Antibody Fv substitutions against a bacterial DUF2283 domain-containing protein

The target was a bacterial DUF2283 domain-containing protein: MKVHYDEEIDALYLKLGDLEPDGVIEIEEGVNIDTTNDGKLTGIEILNASKKIDINTILSYTIELDQGILKNKIA

The starting Fv, numbered sequentially along each chain: VH: QVQLVQSGAEVKKPGASVKVSCKASGYTFTDFYMNWMRQAPGQGLEWMGWIRASDGETKYADKFQGRVTFTLDTSISTAYMELSRLRSDDTAVYYCARNGEYSIVLKYWGQGTLVTVSS VL: DVVMTQSPLSLPVTLGQPASISCRSSQSRLPGGLTIIVHWYLQKPGQSPQLLIYKNYALISGVPDRFSGSGSGTDFTLKISRVEAEDVGVYYCMQDFQRSYTFGQGTKLEIK

Computed backbone of the complex, before any changes:
Amino acid sequence: MKVHYDEEIDALYLKLGDLEPDGVIEIEEGVNIDTTNDGKLTGIEILNASKKIDINTILSYTIELDQGILKNKIA
Amino acid sequence: QVQLVQSGAEVKKPGASVKVSCKASGYTFTDFYMNWMRQAPGQGLEWMGWIRASDGETKYADKFQGRVTFTLDTSISTAYMELSRLRSDDTAVYYCARNGEYSIVLKYWGQGTLVTVSS
Amino acid sequence: DVVMTQSPLSLPVTLGQPASISCRSSQSRLPGGLTIIVHWYLQKPGQSPQLLIYKNYALISGVPDRFSGSGSGTDFTLKISRVEAEDVGVYYCMQDFQRSYTFGQGTKLEIK
Repeated sequence: MKVHYDEEIDALYLKLGDLEPDGVIEIEEGVNIDTTNDGKLTGIEILNASKKIDINTILSYTIELDQGILKNKIA
Repeated sequence: QVQLVQSGAEVKKPGASVKVSCKASGYTFTDFYMNWMRQAPGQGLEWMGWIRASDGETKYADKFQGRVTFTLDTSISTAYMELSRLRSDDTAVYYCARNGEYSIVLKYWGQGTLVTVSS
Repeated sequence: DVVMTQSPLSLPVTLGQPASISCRSSQSRLPGGLTIIVHWYLQKPGQSPQLLIYKNYALISGVPDRFSGSGSGTDFTLKISRVEAEDVGVYYCMQDFQRSYTFGQGTKLEIK
């Protein structure tokens, strides 16, 4: 997952994999979901992001996983 | 800084071909699409198609299918648009434009190239 | 094919007065139930088009807050709360569904 903040438009983009989107679904004003025609999510875009969320916190993230999941996947 | 610099103005006769170049700088050329638009004098903008710089795949707008060809020279980060069998109504300013980093919006535009077709 | 229709095509405005430009799509829904989203461009005299409003209402950095965008479904609007001399030019709406780009006819804004 790649996270990108575009300061020219104040948009935060969460890229969910490598598929290119076929289109967009607007969930609410300034919250968009990129999808394929068969319903796979390819990205999430938040417009006016600095006014909706704390950008500094989101640009630094930690992945927290259940330890059981880690033991099964790594072992 | 992303820049798109196009070749200079051209004067052509009907039936000829024209090839316009668009040299890119300030980004990884093969990561993006290059789009071509035109604008006839006093008229609006018209999309002609795109080329994907990673592999050269193209899509042409139906109006231009069969007359337009997009090509690349990735060694010099340059895209080309060739329009054949020119008519007087092909007189226009031709633009290249690159998509955004995580969007398909036409974000960065070249300065335009005037192509005049006159008998 | 989605057709974008702008109105008005010519917009003379007195300095300091508001302006409103309308853009309407020929379709209310895209294949797969996807949403029509528009962008707005300003082409100042002798210049290339420049992106002004991204995805209906997000202003590009450096665009004054007297500009606003709105709309959904088939109807989209660009507004200027107080027109200034630097706003002169041709405004285009554009939709980009599946990398198939369609521009409105343009609205020429002039100071009268």

Nothing here was measured; every structure and outcome is a computational prediction.

1. Scoring of heavy-chain Tyr102Arg/light-chain Tyr57Leu placed the mutant far above the starting design in predicted binding. Tyr102 had rested against target His4, Tyr13 and Lys15, whereas arginine kept His4 and brought its positive charge near Lys15. Leu57 gave up hydrogen bonds to target Glu26 and the Gly30 backbone but still lay against Glu29 and Leu47. A compact nonpolar residue may suit Leu47, though the contacts did not explain so large a gain. The mutant became the running best.

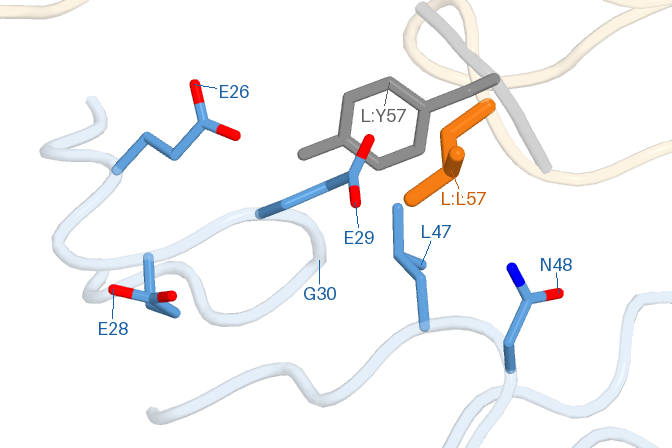
Light-chain Tyr57Leu, with the old side chain gray, the new one orange, and target residues including Glu26, Glu29, Gly30 and Leu47 blue. Each close-up shows one of several predicted models, with close polar atoms joined by dashes; some don't hold up in repeat predictions, and the text doesn't count them.

2. In our computational screen, heavy-chain Ile104Phe/light-chain Leu34His was predicted to strengthen binding. Ile104 in CDR-H3 had made no lasting contact, while phenylalanine reached target Glu20 and Pro21. In CDR-L1, Leu34 had touched target Gly23 and Ile25; histidine sat against Gly23 and Val24 and hydrogen-bonded to target Thr35. Either the added packing or the new polar contact could have helped, and both substitutions were carried forward.

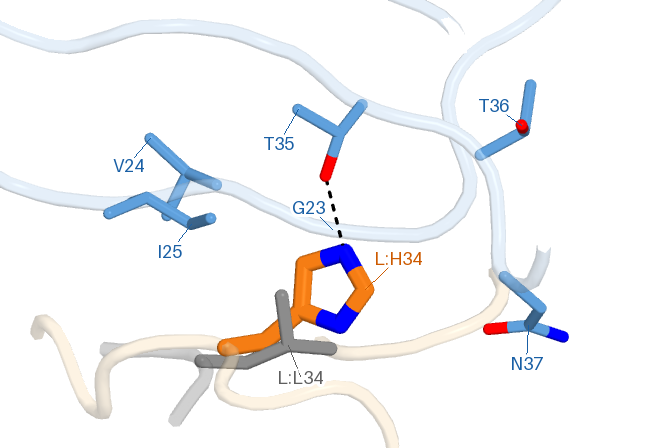
Light-chain Leu34His beside target Gly23, Val24, Ile25 and Thr35.

3. Per the model, heavy-chain Phe104Tyr/light-chain Gly32Asn probably did not alter affinity. Tyr104 held on to target Pro21 but not Glu20. Asn32 hydrogen-bonded to target Asn37, which glycine had not engaged, but light-chain Gln98 lost its own bond to that residue. This looked like an exchange of partners, and the running best stayed as it was.

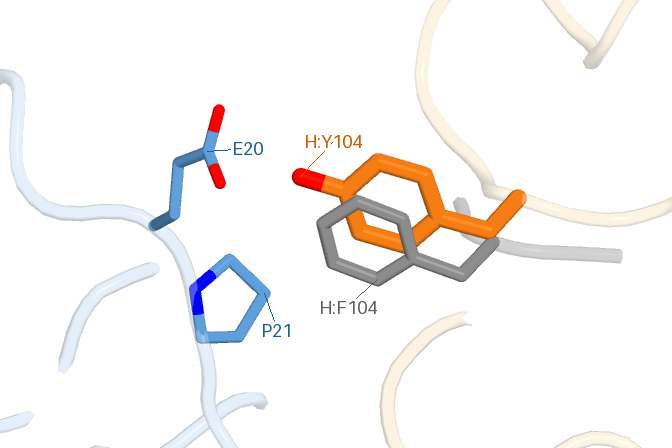
Heavy-chain Phe104Tyr with target Glu20 and Pro21.

4. Following heavy-chain Val105Ala/light-chain Ile60Phe, the complex showed impaired binding in the model. Position 105 made no stable target contact with either residue. Ile60 had only grazed target Ile9, while phenylalanine covered Glu8 and Ile9. Elsewhere, heavy-chain Arg102 lost a hydrogen bond to target His4, and light-chain Lys55 came off target Leu47. The loops may have shifted unfavorably, and neither substitution was kept.

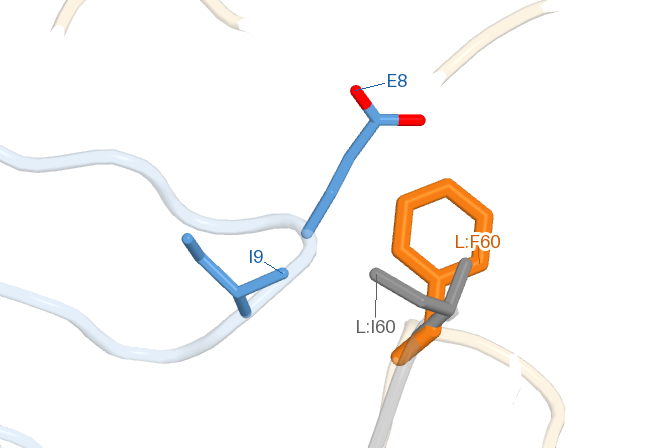
Light-chain Ile60Phe near target Glu8 and Ile9.

5. Scoring of heavy-chain Arg102His put its predicted binding above the running best. Like arginine, histidine hydrogen-bonded to target His4 and lay against His4 and Tyr13. The new contacts were elsewhere: heavy-chain Glu101 met target His4, and heavy-chain Tyr108 hydrogen-bonded to target Glu8. A largely neutral ring may suit this aromatic patch near target Lys15 better than a long cation does. His102 was carried forward.

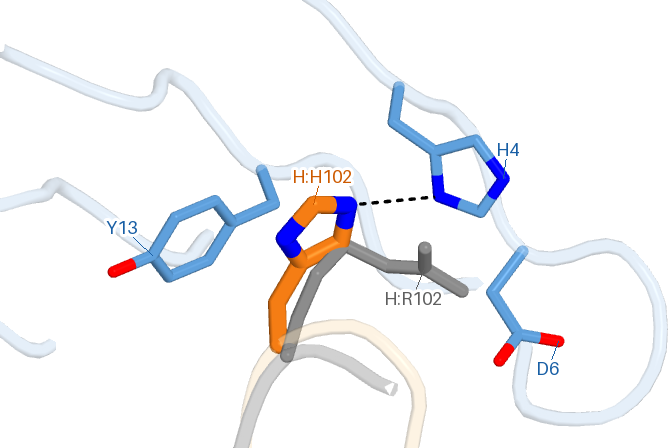
Heavy-chain Arg102His with target His4, Asp6 and Tyr13.

6. In our screen, heavy-chain Phe104Tyr/light-chain Asp96Asn was predicted to leave binding unchanged. Either ring at 104 rested on target Pro21, and position 96 in CDR-L3 had no regular target partner before or after. Light-chain Gln98 lost its hydrogen bond to target Asn37, and light-chain Arg99 its salt bridge to target Asp22, with no evident net cost. The pair was set aside.

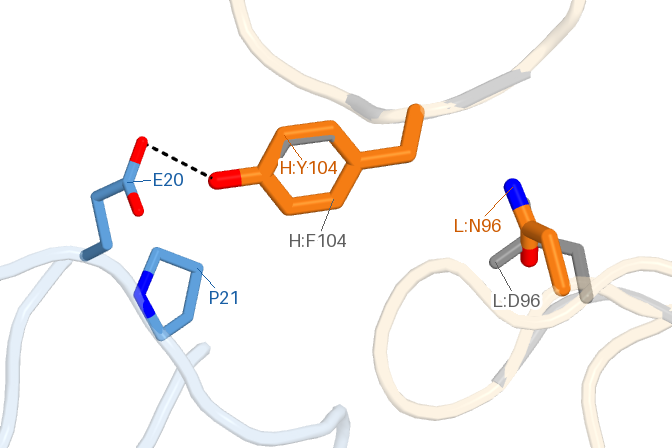
Heavy-chain Phe104Tyr/light-chain Asp96Asn, shown with target Glu20 and Pro21.

7. Per the model, light-chain Thr35Ser probably made no difference to affinity. Serine lost threonine's packing against target Glu26, but preserved the main-chain hydrogen bond with Val24 and the bond to the Glu26 backbone. Hydrogen bonding to this target strand therefore seemed more important than the methyl group. Threonine stayed.

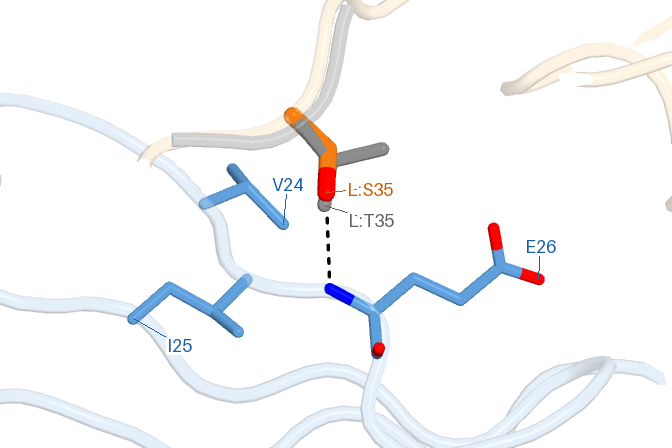
Light-chain Thr35Ser alongside target Val24, Ile25 and Glu26.

8. Following heavy-chain Lys107Arg/light-chain His34Trp, the complex showed improved predicted binding. Arg107 kept lysine's salt bridge to target Glu8 and its contact with Ile9, but lost the bridge to Asp6. Trp34 retained histidine's contacts with target Gly23, Val24 and Thr35 and spread onto Asp22, Ile25 and Asn37. An indole offers a broad surface while still donating a hydrogen bond, a plausible source of the gain, although it was not tested alone. Both substitutions joined the running best.

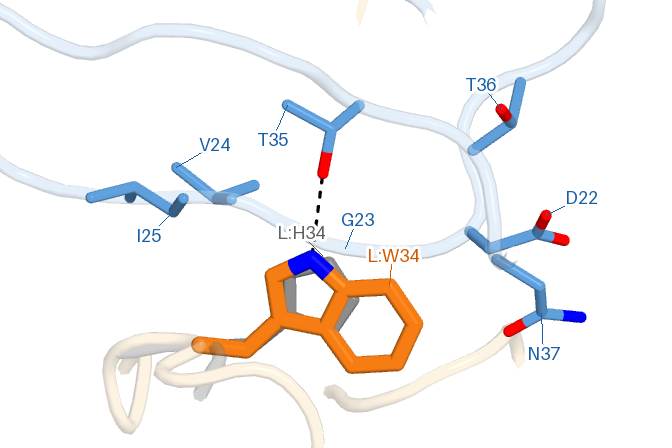
Light-chain His34Trp among target Asp22, Gly23, Val24, Ile25, Thr35 and Asn37.

9. Scoring of heavy-chain His102Tyr/Phe104Tyr left it level with the running best in predicted binding. Tyr102 traded the hydrogen bond to target His4 for contact with Lys15, while staying against His4 and Tyr13. Tyr104 kept target Pro21 and let go of Glu20. Both sites appeared to tolerate a different ring, and neither substitution was adopted.

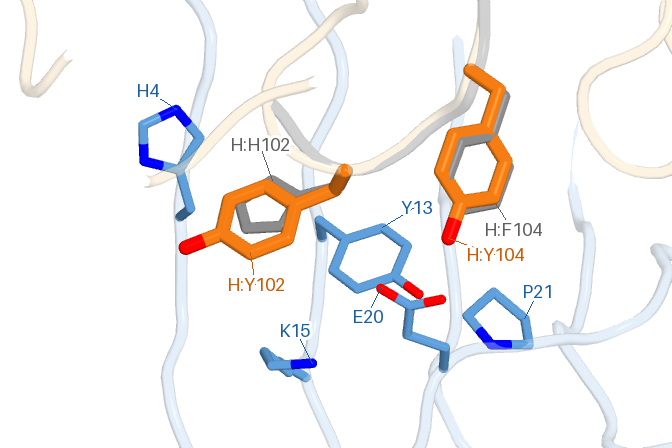
Heavy-chain His102Tyr/Phe104Tyr with target His4, Tyr13, Lys15, Glu20 and Pro21.

10. In the computational screen, light-chain Ser61Arg was predicted to leave binding as it was. Arginine kept serine's main-chain hydrogen bond and packing with target Glu8 and added a salt bridge to it. Desolvating and ordering a flexible side chain can cancel the benefit of such a bridge, and heavy-chain Arg107 already paired with that glutamate. Ser61 remained.

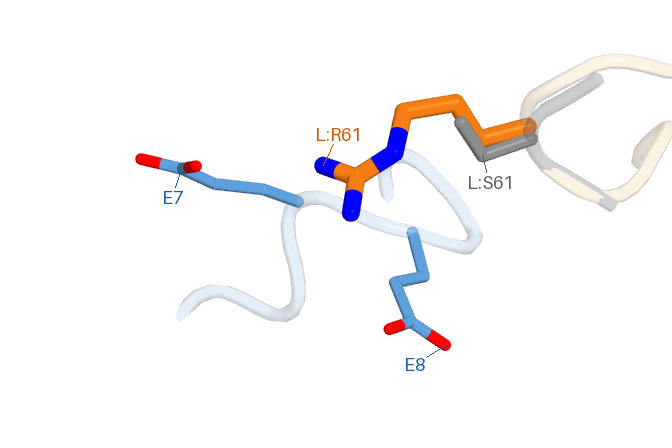
Light-chain Ser61Arg next to target Glu7 and Glu8.

11. Per the model, heavy-chain Phe104Ile/light-chain Ser61Tyr probably left affinity unaltered. Ile104 lost the ring's contacts with target Glu20 and Pro21, and heavy-chain Tyr33 also parted from Glu20. Tyr61 engaged target Glu8 as serine had, through packing and a backbone bond. Unless the substitutions offset each other, Phe104 mattered less than its contacts suggested. The running best was unchanged.

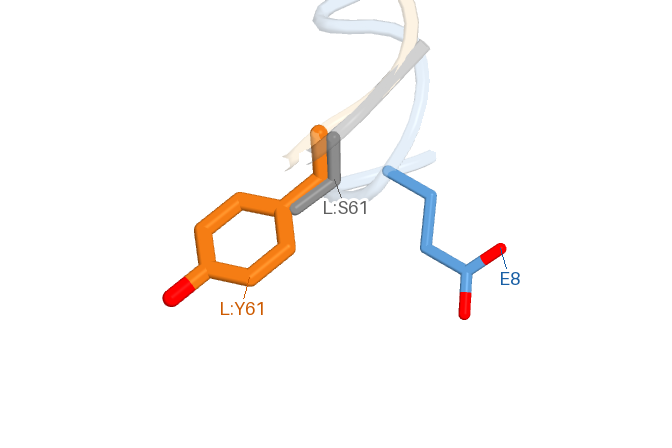
Light-chain Ser61Tyr with target Glu8.

12. Following heavy-chain Tyr33Arg/light-chain Gly33Val, modelled binding was about the same. In CDR-H1, arginine replaced tyrosine's hydrogen bond and packing at target Glu20 with a salt bridge. In CDR-L1, valine settled against target Ile25, which glycine had only brushed. Glu20 seemed to accept either a neutral donor or a cation, and the mutant was not taken further.

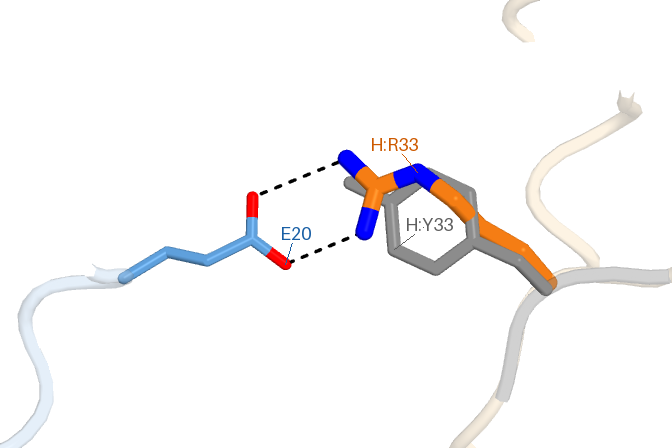
Heavy-chain Tyr33Arg beside target Glu20.

13. Scoring of heavy-chain His102Tyr alone placed it level with the running best in predicted affinity. Tyrosine again lost the hydrogen bond to target His4 while covering His4, Tyr13 and Lys15, and histidine was retained. Since histidine matched tyrosine here and had beaten arginine, the first mutant's gain probably came from light-chain Tyr57Leu, although these comparisons were made in different backgrounds.

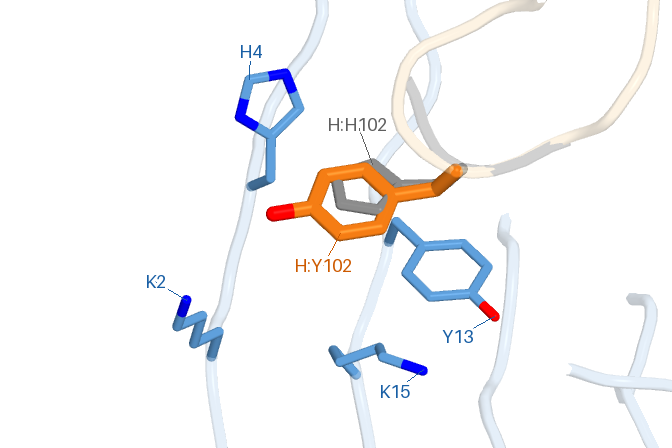
Heavy-chain His102Tyr with target Lys2, His4, Tyr13 and Lys15.

14. In our screen, heavy-chain Arg107Lys/light-chain Ile37Phe was predicted to have no net effect on binding. Lysine kept target Glu8 and Ile9 and regained the salt bridge to Asp6, but heavy-chain Glu101 also came near that like-charged aspartate. Phe37 extended isoleucine's contact with target Val24 to Glu26 and Asn32. Neither was kept. The result hinted that either cation served at 107, and that light-chain Trp34 had driven the gain in mutant 8.

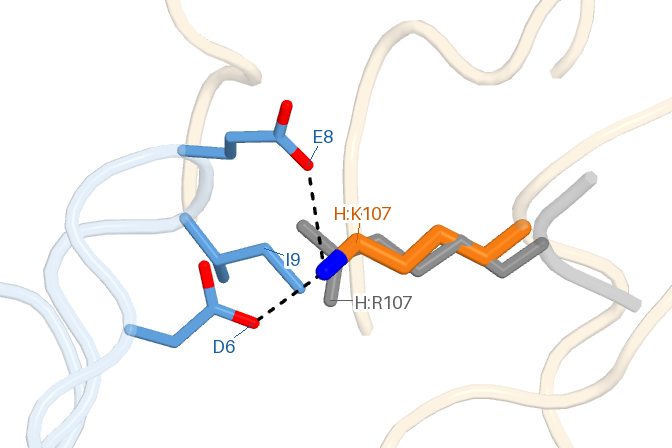
Heavy-chain Arg107Lys near target Asp6, Glu8 and Ile9.

15. Per the model, light-chain Gly33Tyr/Arg99Lys probably did not change affinity. Despite its size, tyrosine only skimmed target Ile25, as glycine had. Lys99 preserved the salt bridge to target Glu20 but lost arginine's hydrogen bond to the Pro21 backbone, suggesting that this bond was dispensable. The running best stood.

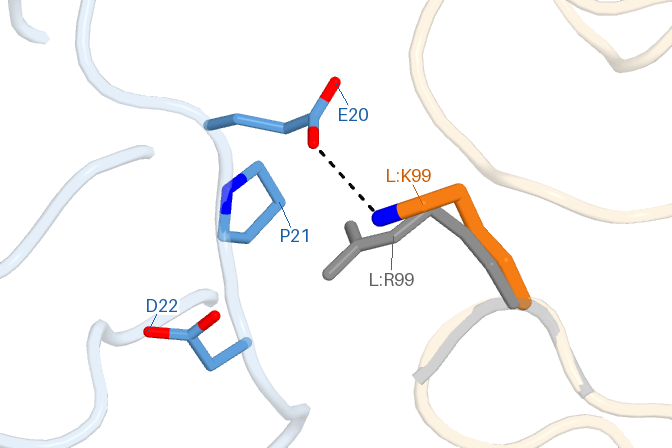
Light-chain Arg99Lys with target Glu20, Pro21 and Asp22.

16. Following light-chain Tyr54Asn/Ala58Val, the complex showed severely impaired binding in the model. The framework residue Tyr54 had lain across target Ile9, Glu45 and Leu47 and hydrogen-bonded to Glu45; asparagine scarcely reached Ile9 and Leu47. Val58 made firmer contact with those hydrophobic residues than alanine had. Loss of the ring and its hydroxyl was the likelier cause, though crowding by valine could not be excluded. Both were dropped.

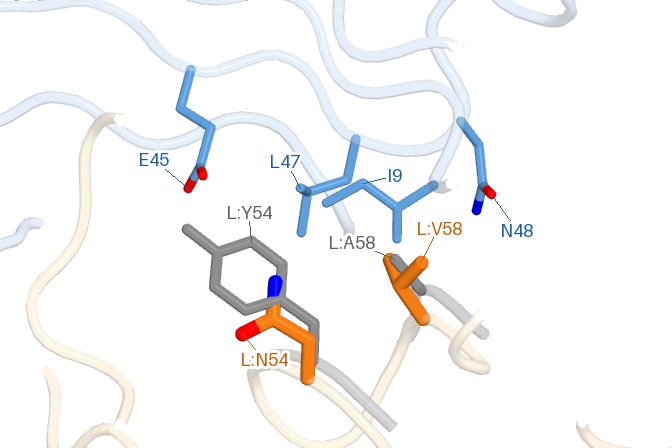
Light-chain Tyr54Asn/Ala58Val with target Ile9, Glu45, Leu47 and Asn48.

17. Scoring of heavy-chain Arg52Phe/light-chain Leu57Arg put its predicted binding far below the running best. Arg52 had made marginal contact with target Glu20, which phenylalanine lost. Arg57 formed salt bridges with target Glu26 and Glu29 but gave up leucine's contact with Leu47, and light-chain Lys55 left Leu47 too. Surface ion pairs may have been a poor exchange for nonpolar packing, though removing a cation near Glu20 could also have hurt. The pair was discarded.

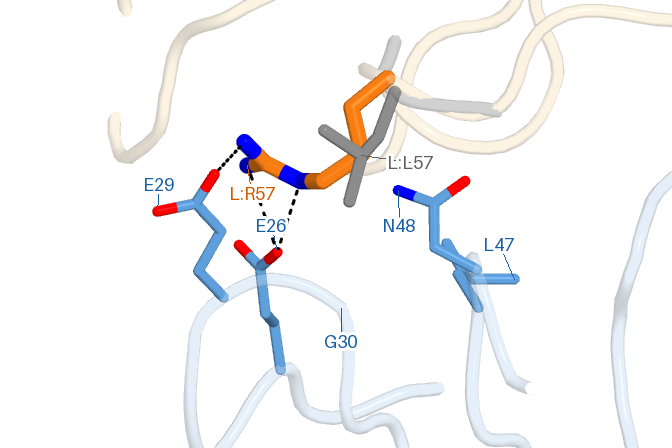
Light-chain Leu57Arg among target Glu26, Glu29, Gly30 and Leu47.

18. In our computational screen, heavy-chain Glu101Lys/His102Asn was predicted to leave binding unchanged. Lys101 leaned on target His4, which glutamate had hardly reached. Asn102 kept the hydrogen bond to His4 and the contact with target Tyr13, but no longer packed against His4. A ring at 102 thus appeared optional, at least beside Lys101. Neither substitution was carried forward.

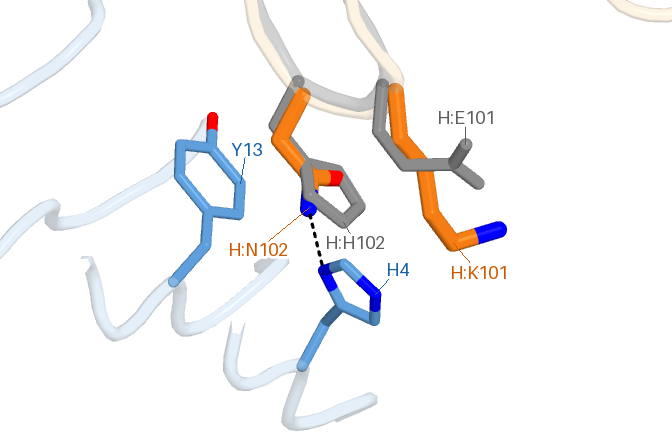
Heavy-chain Glu101Lys/His102Asn with target His4 and Tyr13.

The best design overall was mutant 8, which was predicted to bind far better than the start. It carried heavy-chain Tyr102His/Ile104Phe/Lys107Arg and light-chain Leu34Trp/Tyr57Leu.

Its sequence: VH: QVQLVQSGAEVKKPGASVKVSCKASGYTFTDFYMNWMRQAPGQGLEWMGWIRASDGETKYADKFQGRVTFTLDTSISTAYMELSRLRSDDTAVYYCARNGEHSFVLRYWGQGTLVTVSS VL: DVVMTQSPLSLPVTLGQPASISCRSSQSRLPGGWTIIVHWYLQKPGQSPQLLIYKNLALISGVPDRFSGSGSGTDFTLKISRVEAEDVGVYYCMQDFQRSYTFGQGTKLEIK

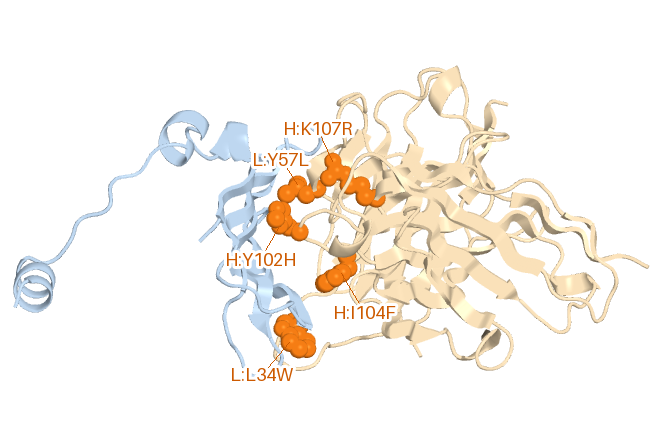
The whole final complex, with the target pale blue, the binder pale orange and the side chains that differ from the start as orange spheres.

The predictions most strongly favored nonpolar cover over target Ile9 and Leu47. That meant a tyrosine at light-chain 54, which also hydrogen-bonded to target Glu45 beside a salt bridge from light-chain Lys55, and a leucine at light-chain 57. Along the target strand from Asp22 to Glu26, they favored a large aromatic hydrogen-bond donor at light-chain 34, followed by threonine or serine to pair with the backbone. The preferences at 34, 54 and 57 were inferred from paired substitutions.

On the heavy chain, histidine or tyrosine at 102 suited target His4 and Tyr13, and either arginine or lysine at 107 served for target Glu8. Phenylalanine at 104 added packing but seemed replaceable. Target Glu20 was met by a donor or cation at heavy-chain 33 and a cation at light-chain 99.

The predictions argued against arginine at heavy-chain 102 and against the pairs that put a small polar residue at light-chain 54 or a charge at light-chain 57, as well as heavy-chain Val105Ala/light-chain Ile60Phe. Although this face of the target is acidic, no mutant that added a salt bridge through a substituted residue improved predicted binding, so the model favored preserving hydrophobic packing over adding positive charge.